User: The target is a LuxR family transcriptional regulator from a Nitrospirota bacterium.

Target sequence: MTARRPGKVKHTAHAADMKHARRVTPRLTPRERQVLSLVAHGYTSRQIGEKLGISPRTAETHRVNIGRRLGIRNVAQMVRYAIENKL

Starting antibody Fv, numbered sequentially along each chain: VH: QVQLQQSGPRLVRPSQTLSLTCAISGDSVNRKKAFWSWIRQSPSRGLEWLGRTWWVLQWFNDYAVSVKSRITVNPDTSRNQFTLQLNSVTPEDTALYYCARSVSGPGDYNKGLDYWGQGTLVTVSS VL: QSALTQPASVSGSPGQSITISCTGTSSNIGYNDAVSWYQQHPDKAPKVLLYEVSKRPSGVSSRFSGSKSGNTASLTISGLQAEDQADYHCSSYDDSDQLVFGGGTKLTVL

Modelled complex:
């Protein structure tokens, strides 16, 4: 039984609450949401930087911070999260 | 040659909405890697960025934290312009308002605000 | 107050070099290289002089140069001319991607 995977995005008081251990869905910053959307479209950090008017280093930092906030380690998980949250 | 031409009222009453328009010639509001900003200037606060809009797969916006609850910046591709709407104004919103462009390109992720409108002094007063 | 600190005024004589500082924090100037400088003559809109610390747009004189060390960016104007008398503003993006400006520096050419 895995309580933390898939990082449940259900947002409201639910069943058993869903039996939490109370679950808190982390909130991404507006920029992090933009970055995640572009990651889901297959763009590199360099391309994301050009598309958002920020440095590639800054784009990569946002990607790292997204992963940290969401407990996500790879692109496939990020893409799934983006789809599930309509990003 | 890119030109940004501003229009809109110069006097707004407190609690009303400030609306300004920036018309673009020599460029397109939906041009890839172009970013369209509103900035204001006052003696007490200097230059203050308010927000921007730009096109990437969809219209994106960024807003300054200080105004994000009251601001909307909207592009209009049919008229090749973008607008500022700032709700619930107070006398602290009195300022000289500018629109401006920035661009990115290969190797340059932000080339600064390279074209500016002529400025519109907006007074918020009873 | 302004997120970035600039001296309120600087002065120099024609032909000299002057430097204007722009000091922020590790969350803005120290965070990335998104530093720009603007020249503003009275009753005119600002004009970009430098972007990404030291890059010059086409048409900007090579007398304008920029650098950054730690949390401080610098604009240097060499061969000072009367037309350089203006206000100068720095800007940076912070770690929340907010564009922030310095308070401005009035340059007087004596």
């Amino acid at each position: 039984m895995t309580a933390r995977r898939p990082g449940k995005v259900k947002h409201t008081a639910h069943a058993a609450d869903m039996k939490h251990a109370r679950r808190v869905t982390p909130r991404l910053t507006p920029r992090e949401r933009q970055v995640l959307s572009l990651v889901a479209h297959g763009y590199t950090s360099r391309q994301i930087g050009e598309k958002l008017g920020i440095s590639p280093r800054t784009a990569e930092t946002h990607r790292v911070n997204i992963g940290r906030r969401l407990g996500i380690r790879n692109v496939a998980q990020m893409v799934r999260y983006a789809i599930e949250n309509k990003l | 040659q890119v030109q940004l031409q501003q229009s809109g009222p110069r006097l707004v009453r407190p609690s009303q909405t400030l609306s300004l328009t920036c018309a673009i010639s020599g460029d397109s509001v939906n041009r890839k890697k172009a970013f369209w900003s509103w900035i204001r200037q006052s003696p007490s606060r200097g230059l203050e960025w308010l927000g921007r809009t730009w096109w990437v797969l969809q219209w994106f916006n960024d807003y300054a934290v200080s105004v994000k609850s009251r601001i909307t910046v909207n592009p209009d591709t049919s008229r090749n312009q973008f607008t500022l709407q700032l709700n619930s104004v107070t006398p602290e919103d009195t300022a000289l308002y500018y629109c401006a462009r920035s661009v990115s390109g290969p190797g340059d992720y932000n080339k600064g605000l390279d074209y500016w409108g002529q400025g519109t002094l907006v007074t918020v007063s009873s | 107050q302004s997120a970035l600190t600039q001296p309120a005024s600087v002065s120099g004589s024609p032909g000299q070099s002057i430097t204007i500082s722009c000091t922020g924090t590790s969350s803005n100037i120290g965070y990335n290289d998104a530093v720009s400088w603007y020249q503003q003559h009275p009753d005119k809109a600002p004009k970009v002089l430098l972007y990404e610390v030291s890059k010059r747009p086409s048409g900007v004189s090579s007398r304008f140069s920029g650098s950054k060390s730690g949390n401080t960016a610098s604009l240097t104007i060499s061969g000072l001319q009367a037309e350089d008398q203006a206000d100068y503003h720095c800007s940076s993006y912070d770690d929340s991607d907010q564009l922030v400006f310095g308070g401005g520096t009035k340059l007087t050419v004596l």

All structures and effects here are computed predictions, with nothing measured in a lab.

In the binder, heavy W54 rests on target L52 and hydrogen-bonds to the backbone of target K51, while light Y93 has no steady contact. How do heavy W54F and light Y93Q change affinity?

Advisor: They probably raise it, and this variant becomes the reference for what follows. Heavy F54 keeps the L52 contact without the hydrogen bond. Light Q93 bonds to the backbone of target G53 and lies against target I54, which may more than repay that loss.

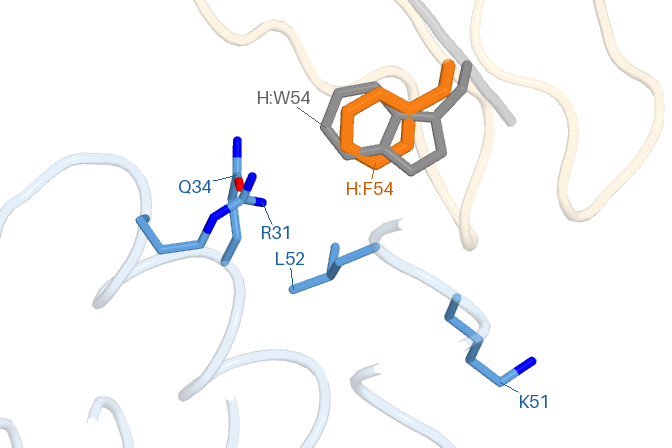
Heavy W54F is shown with the old side chain gray, the new one orange, and target R31, Q34, K51 and L52 blue. Each close-up shows one of several predicted models, with close polar atoms joined by dashes; the text counts only contacts that most of the models share.

User: The backbone of heavy G107 hydrogen-bonds to target E50, and light G30 grazes target R57. Would heavy G107F with light G30H strengthen the grip?

Advisor: No, the predicted grip weakens, so the reference stays. Heavy F107 loses the E50 bond and only brushes target R46, while light H30 finds no lasting partner. The added bulk may shift either loop.

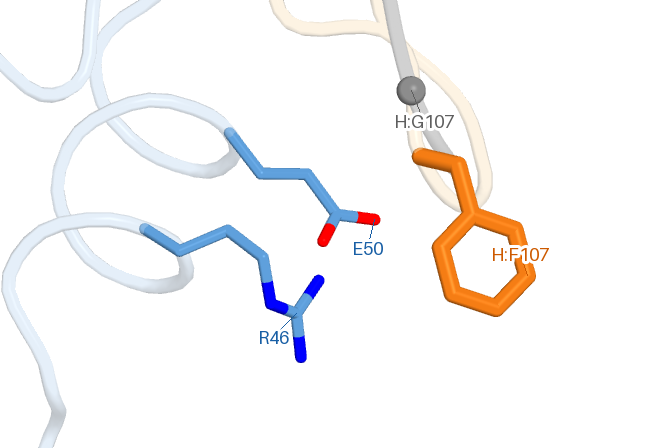
Heavy G107F is shown with target R46 and E50.

User: Neither heavy K32 nor light A34 steadily touches the target. Do heavy K32D and light A34L compromise recognition?

Advisor: No, modelled recognition improves, and both enter the reference. Heavy D32 forms a salt bridge with target K51, light L34 covers target I54 and S55, and heavy Y109 moves from those two to target R46 and G49. The charge pair or the wider packing could explain the gain.

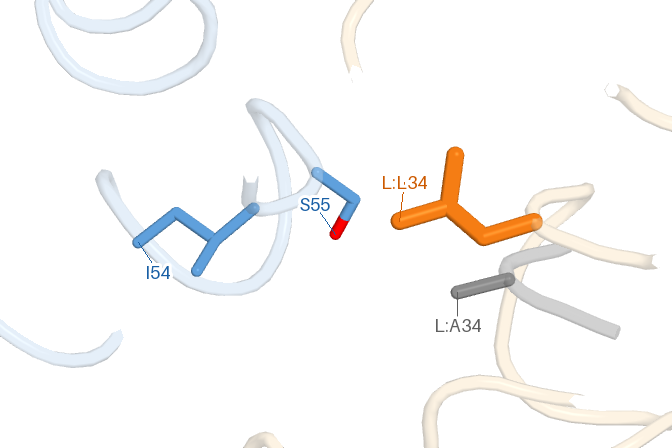
Light A34L is shown with target I54 and S55.

User: Heavy D32 now pairs with target K51, and heavy F60 leans on target Q34. Do heavy D32I and F60I strengthen the hold?

Advisor: Yes, predicted binding strengthens, making this the reference. Heavy I60 still meets Q34, while heavy I32 gives up the salt bridge and merely skims K51. The contacts do not explain the gain.

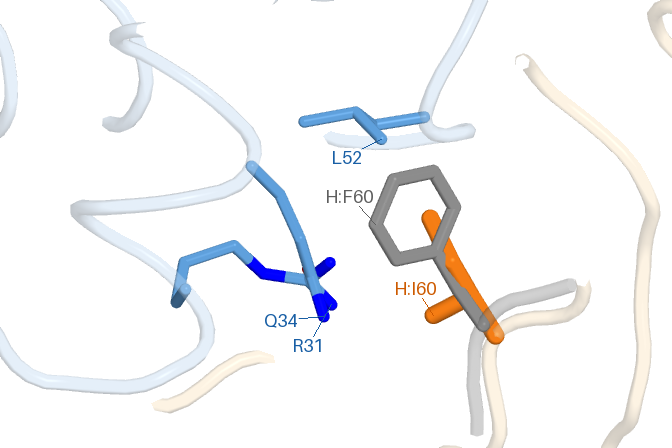
Heavy F60I is shown with target R31, Q34 and L52.

User: Heavy V56 sits against target L38 and K51, and light Q93 bonds to the backbone of target G53. Would heavy V56Y with light Q93N be a stronger or weaker candidate?

Advisor: Much weaker, by prediction, so neither is kept. Heavy Y56 retains both neighbours, but light N93 loses contact and some heavy-chain packing disappears. Asparagine may be too short to reach G53, or tyrosine may crowd the interface.

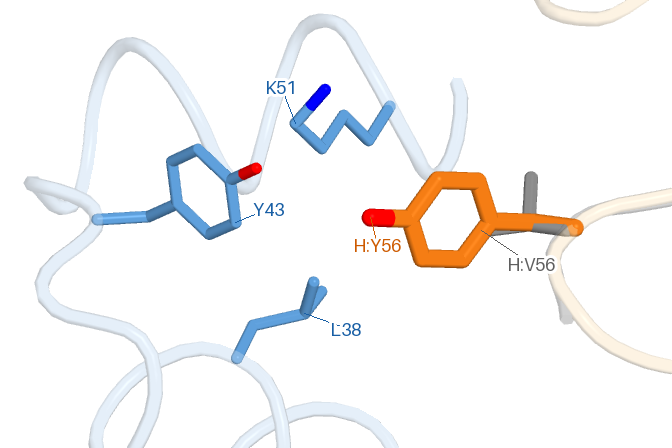
Heavy V56Y is shown with target L38, Y43 and K51, the old binder laid onto the new pose.

User: Heavy P106 brushes target E50, and light L34 covers target I54 and S55. Would heavy P106H and light L34S be worth keeping?

Advisor: Not especially; computed binding barely changes, and the reference stands. Heavy H106 stays marginal and light S34 loses contact. Heavy Y109 leaves target R46, G49 and E50 for I54, perhaps filling in for the leucine.

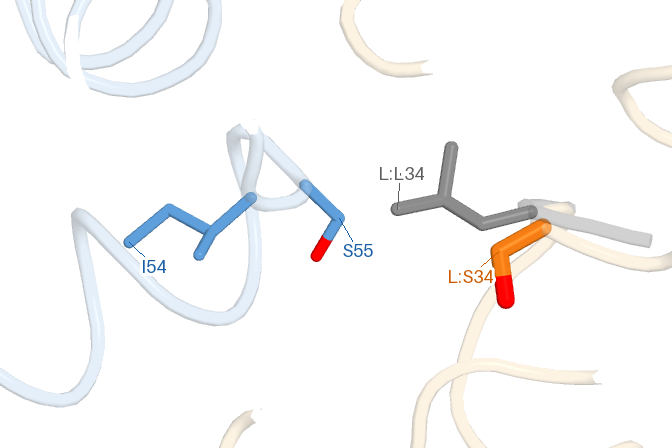
Light L34S is shown with target I54 and S55.

User: Heavy R52 bonds to the backbone of target L52 and G53, despite the like charge of target R31 nearby. Heavy S104 touches target E50 and bonds to its backbone. How do heavy R52L and S104Y change affinity?

Advisor: They are expected to lower it sharply and are dropped. No reliable pose emerges, so the new contacts are unknown. Leucine's side chain cannot hydrogen-bond, and tyrosine may not fit where serine sits.

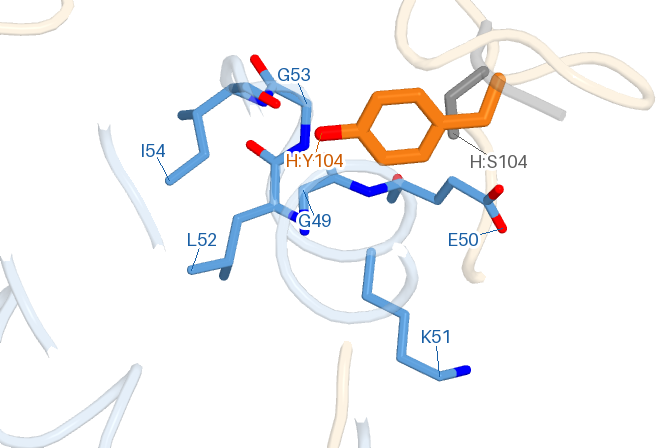
Heavy S104Y is shown with target G49 through I54, the variant laid onto the reference pose.

User: Heavy F35 lies across target K51, L52 and G53, and light N32 touches target S55. Would heavy F35Y with light N32I strengthen the grip?

Advisor: No, the modelled grip is far weaker, and the reference holds. Yet both keep their packing, and heavy Y35 adds bonds to the backbone of target E50, K51 and G53. Heavy K33 stops packing against E50, but the contacts hardly explain so large a drop.

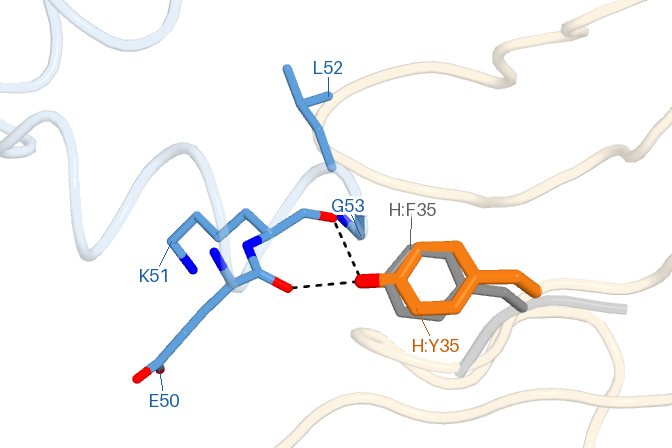
Heavy F35Y is shown with target E50, K51, L52 and G53.

User: Light D97 forms a salt bridge with target R31 and touches target I54, while heavy F35 covers target K51 to G53. Do heavy F35N and light D97L compromise recognition?

Advisor: Yes, predicted recognition is badly compromised, so both are discarded. The binder cannot be placed with confidence. Losing the aromatic face, the charge pair or both could be responsible.

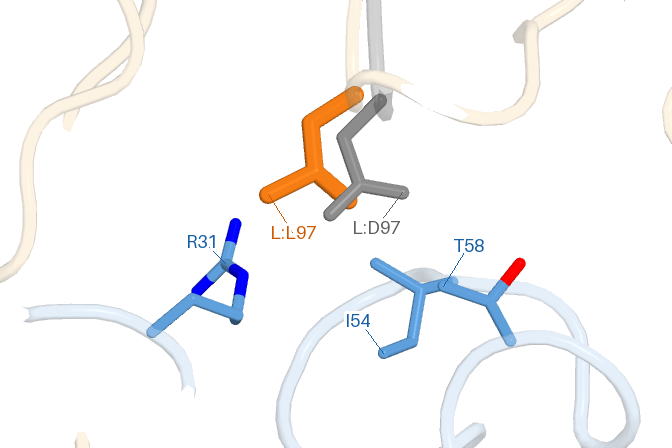
Light D97L is shown with target R31, I54 and T58, the variant laid onto the reference pose.

User: Heavy F54 rests on target L52, and heavy S104 bonds to the backbone of target E50. Do heavy F54V and S104D strengthen the hold?

Advisor: No, computed binding gets much weaker, and neither is adopted. There is no dependable pose to inspect. Valine may fall short of L52, and aspartate would bring a negative charge beside the acidic E50.

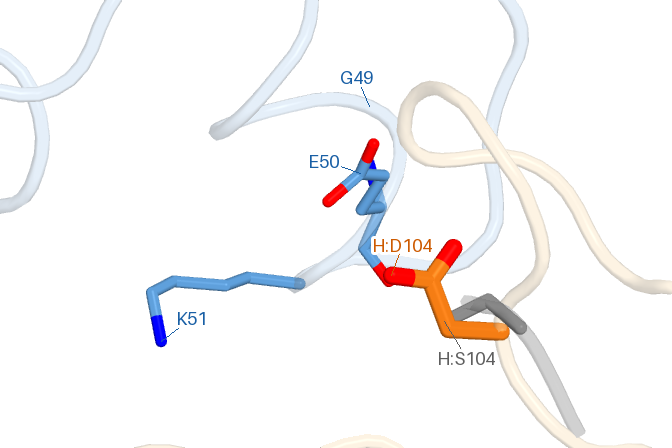
Heavy S104D is shown with target G49, E50 and K51, the variant laid onto the reference pose.

User: With heavy F54 on target L52 and the heavy G107 backbone bonded to target E50, would heavy F54A plus G107A be a stronger or weaker candidate?

Advisor: Weaker, the prediction suggests, so the reference remains. Heavy A107 preserves the bond, whereas heavy A54 loses contact. The missing ring is the likelier cause, even though heavy V56 now reaches L52.

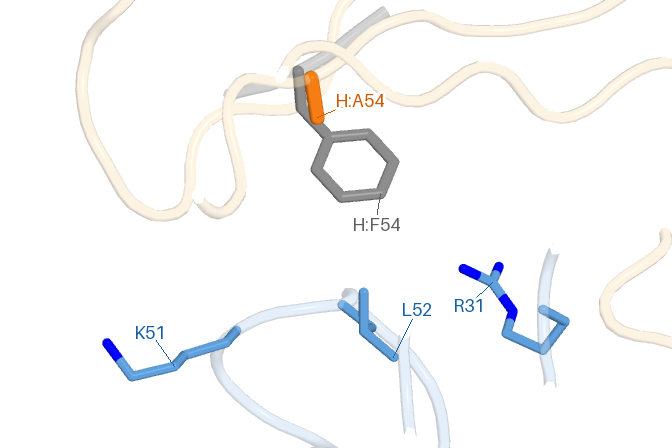
Heavy F54A is shown with target R31, K51 and L52.

User: Heavy F35 spans target K51 to G53, and heavy I60 meets target Q34. Would heavy F35K and I60F be worth keeping?

Advisor: No, predicted binding declines steeply, and the pose becomes uncertain. Earlier references accommodate heavy F60, so suspicion falls mainly on the lysine, which puts a flexible, charged chain in place of a flat ring.

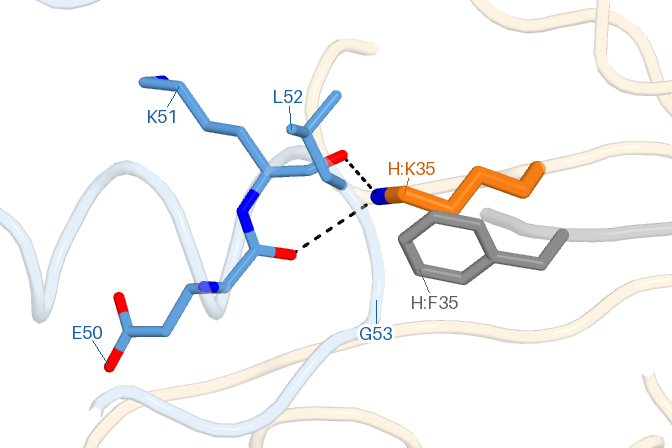
Heavy F35K is shown with target E50, K51, L52 and G53.

User: Light L34 contacts target I54 and S55, just past the stretch under heavy F35. How do heavy F35Q and light L34I change affinity?

Advisor: They lower predicted affinity greatly and are set aside. Heavy Q35 trades the ring's packing for a bond to the backbone of target L52, and heavy R52 loses its own bond there. Light I34 keeps only S55. Thinner packing along this stretch plausibly accounts for the decline.

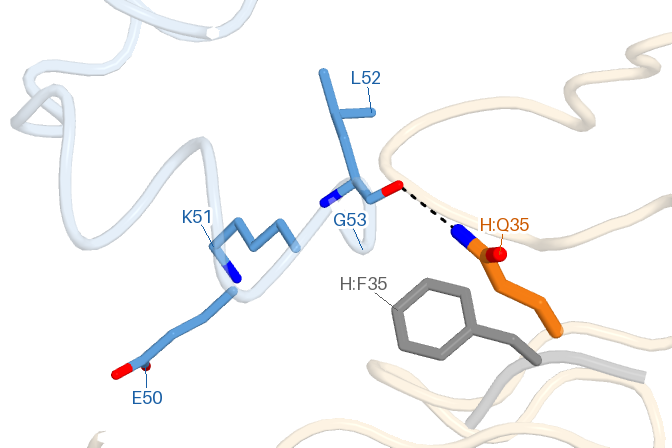
Heavy F35Q is shown with target E50, K51, L52 and G53.

User: Heavy L57 touches target L38 and H41, and heavy Y109 lies against target R46, G49, E50 and P56. Would heavy L57I with Y109L strengthen the grip?

Advisor: No, the expected grip is much weaker, leaving the reference unchanged. Heavy I57 retains only H41, heavy L109 only P56, and the bond from heavy G107 to E50 disappears. Both replacements are hydrophobic, so shape and reach seem to matter.

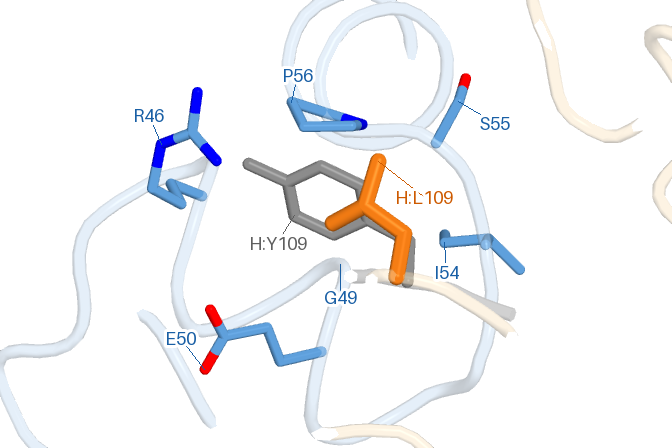
Heavy Y109L is shown with target residues including R46, G49, E50 and P56.

User: Heavy I32 skims target K51, and heavy Y109 has those same partners. Do heavy I32T and Y109F compromise recognition?

Advisor: No, modelled recognition is essentially unaffected, and the reference stays. Heavy T32 has no steady contact, while heavy F109 keeps target R46, G49, E50 and P56. The ring apparently does the job without its hydroxyl.

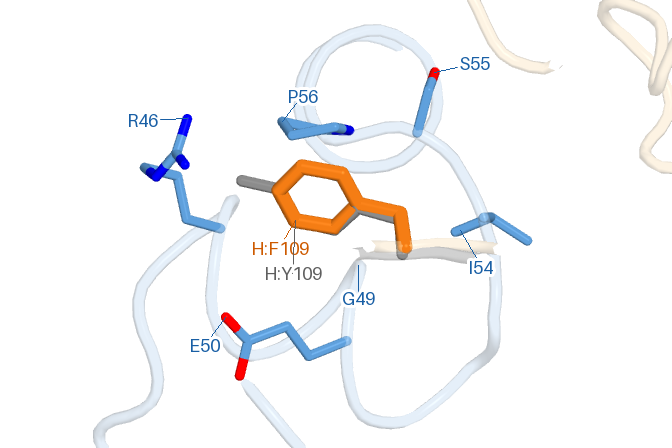
Heavy Y109F is shown with target residues including R46, G49, E50 and P56.

User: Heavy F54 leans on target L52, and light N32 on target S55. Do heavy F54S and light N32E strengthen the hold?

Advisor: No, predicted binding gets far weaker, so neither carries forward. Light E32 keeps S55 and adds a salt bridge with target R57, but heavy S54 loses contact and light L34 comes off target I54 and S55. The new charge pair seemingly cannot offset the lost packing.

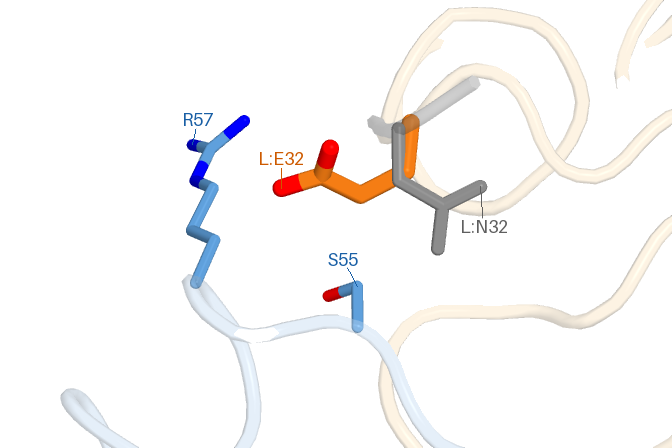
Light N32E is shown with target S55 and R57.

User: Heavy K33 forms a salt bridge with target E50, and light Y31 meets target R57 through packing and a backbone hydrogen bond. Would heavy K33Y with light Y31E be a stronger or weaker candidate?

Advisor: Neither; it is predicted to be about equivalent, so the reference stands. Heavy Y33 touches target E50 and K51 and hydrogen-bonds to the latter, while light E31 forms a salt bridge with R57. Gaining one charge pair may balance losing another.

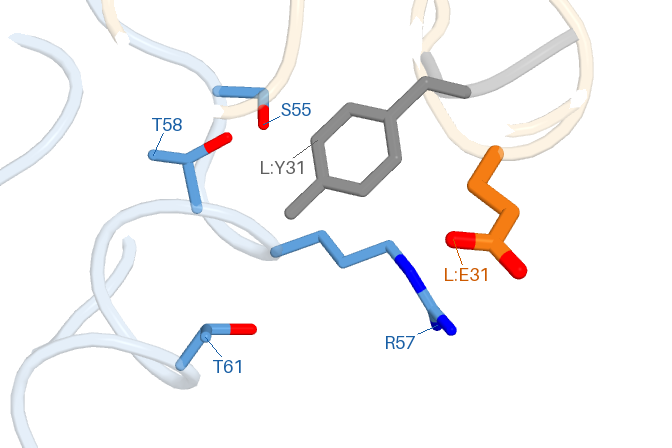
Light Y31E is shown with target S55, R57, T58 and T61.

User: Heavy R52 bonds to the backbone of target L52 and G53, and heavy Q58 grazes target Q34. Would heavy R52G and Q58S be worth keeping?

Advisor: No, computed binding falls sharply, and no trustworthy pose remains. Since heavy Q58 makes so little contact, losing the arginine's hydrogen bonds is the likelier cause.

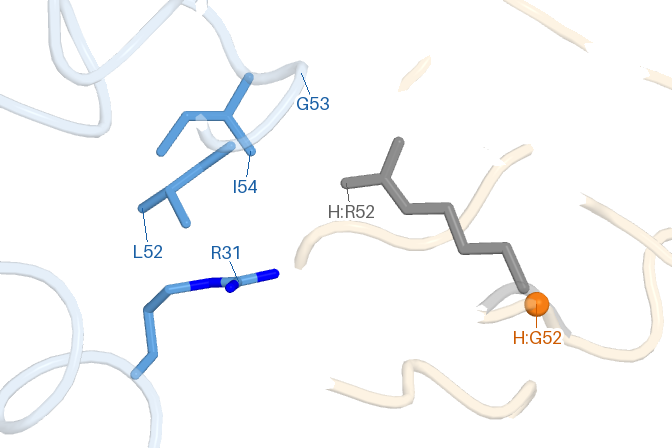
Heavy R52G is shown with target R31, L52, G53 and I54, the variant laid onto the reference pose.

User: Which design comes out best overall?

Advisor: The reference carrying heavy K32I, W54F and F60I with light A34L and Y93Q. It is predicted to bind far better than the start, with a confidently modelled interface.

Its sequence: VH: QVQLQQSGPRLVRPSQTLSLTCAISGDSVNRIKAFWSWIRQSPSRGLEWLGRTFWVLQWINDYAVSVKSRITVNPDTSRNQFTLQLNSVTPEDTALYYCARSVSGPGDYNKGLDYWGQGTLVTVSS VL: QSALTQPASVSGSPGQSITISCTGTSSNIGYNDLVSWYQQHPDKAPKVLLYEVSKRPSGVSSRFSGSKSGNTASLTISGLQAEDQADYHCSSQDDSDQLVFGGGTKLTVL

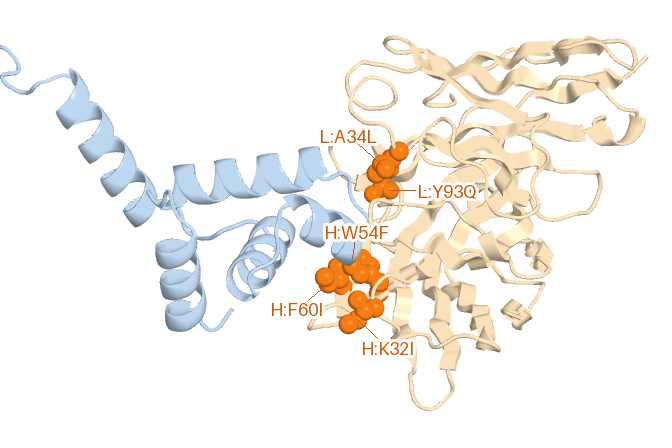
The whole final complex is shown with the target pale blue, the binder pale orange, and side chains that differ from the start as orange spheres.

User: What does this target want from a binder?

Advisor: The predictions favor close coverage of target E50 through S55, where a helix runs into a loop. That means phenylalanine at heavy 35 and 54, tyrosine or phenylalanine at heavy 109, and hydrogen bonds to the target backbone from heavy R52, heavy S104 and light Q93. A small residue at heavy 107 preserves a further bond to E50.

Around that centre, the favored design sets aliphatic heavy V56, L57 and I60 against the target helix bearing Q34, L38 and H41. Acidic heavy D62 and light D97 pair with target R31. Heavy 32, 33 and 106 and light 31 appear more tolerant, and light L34 adds packing but seems dispensable in one setting.

Because replacements come in pairs, each single-position preference is an inference. Still, the predictions argue against removing the central rings or heavy R52, putting bulk or negative charge at heavy 104, and trading close packing for extra polar contacts. Even conservative replacements at heavy 35 and light 93 appear in variants predicted to bind far worse.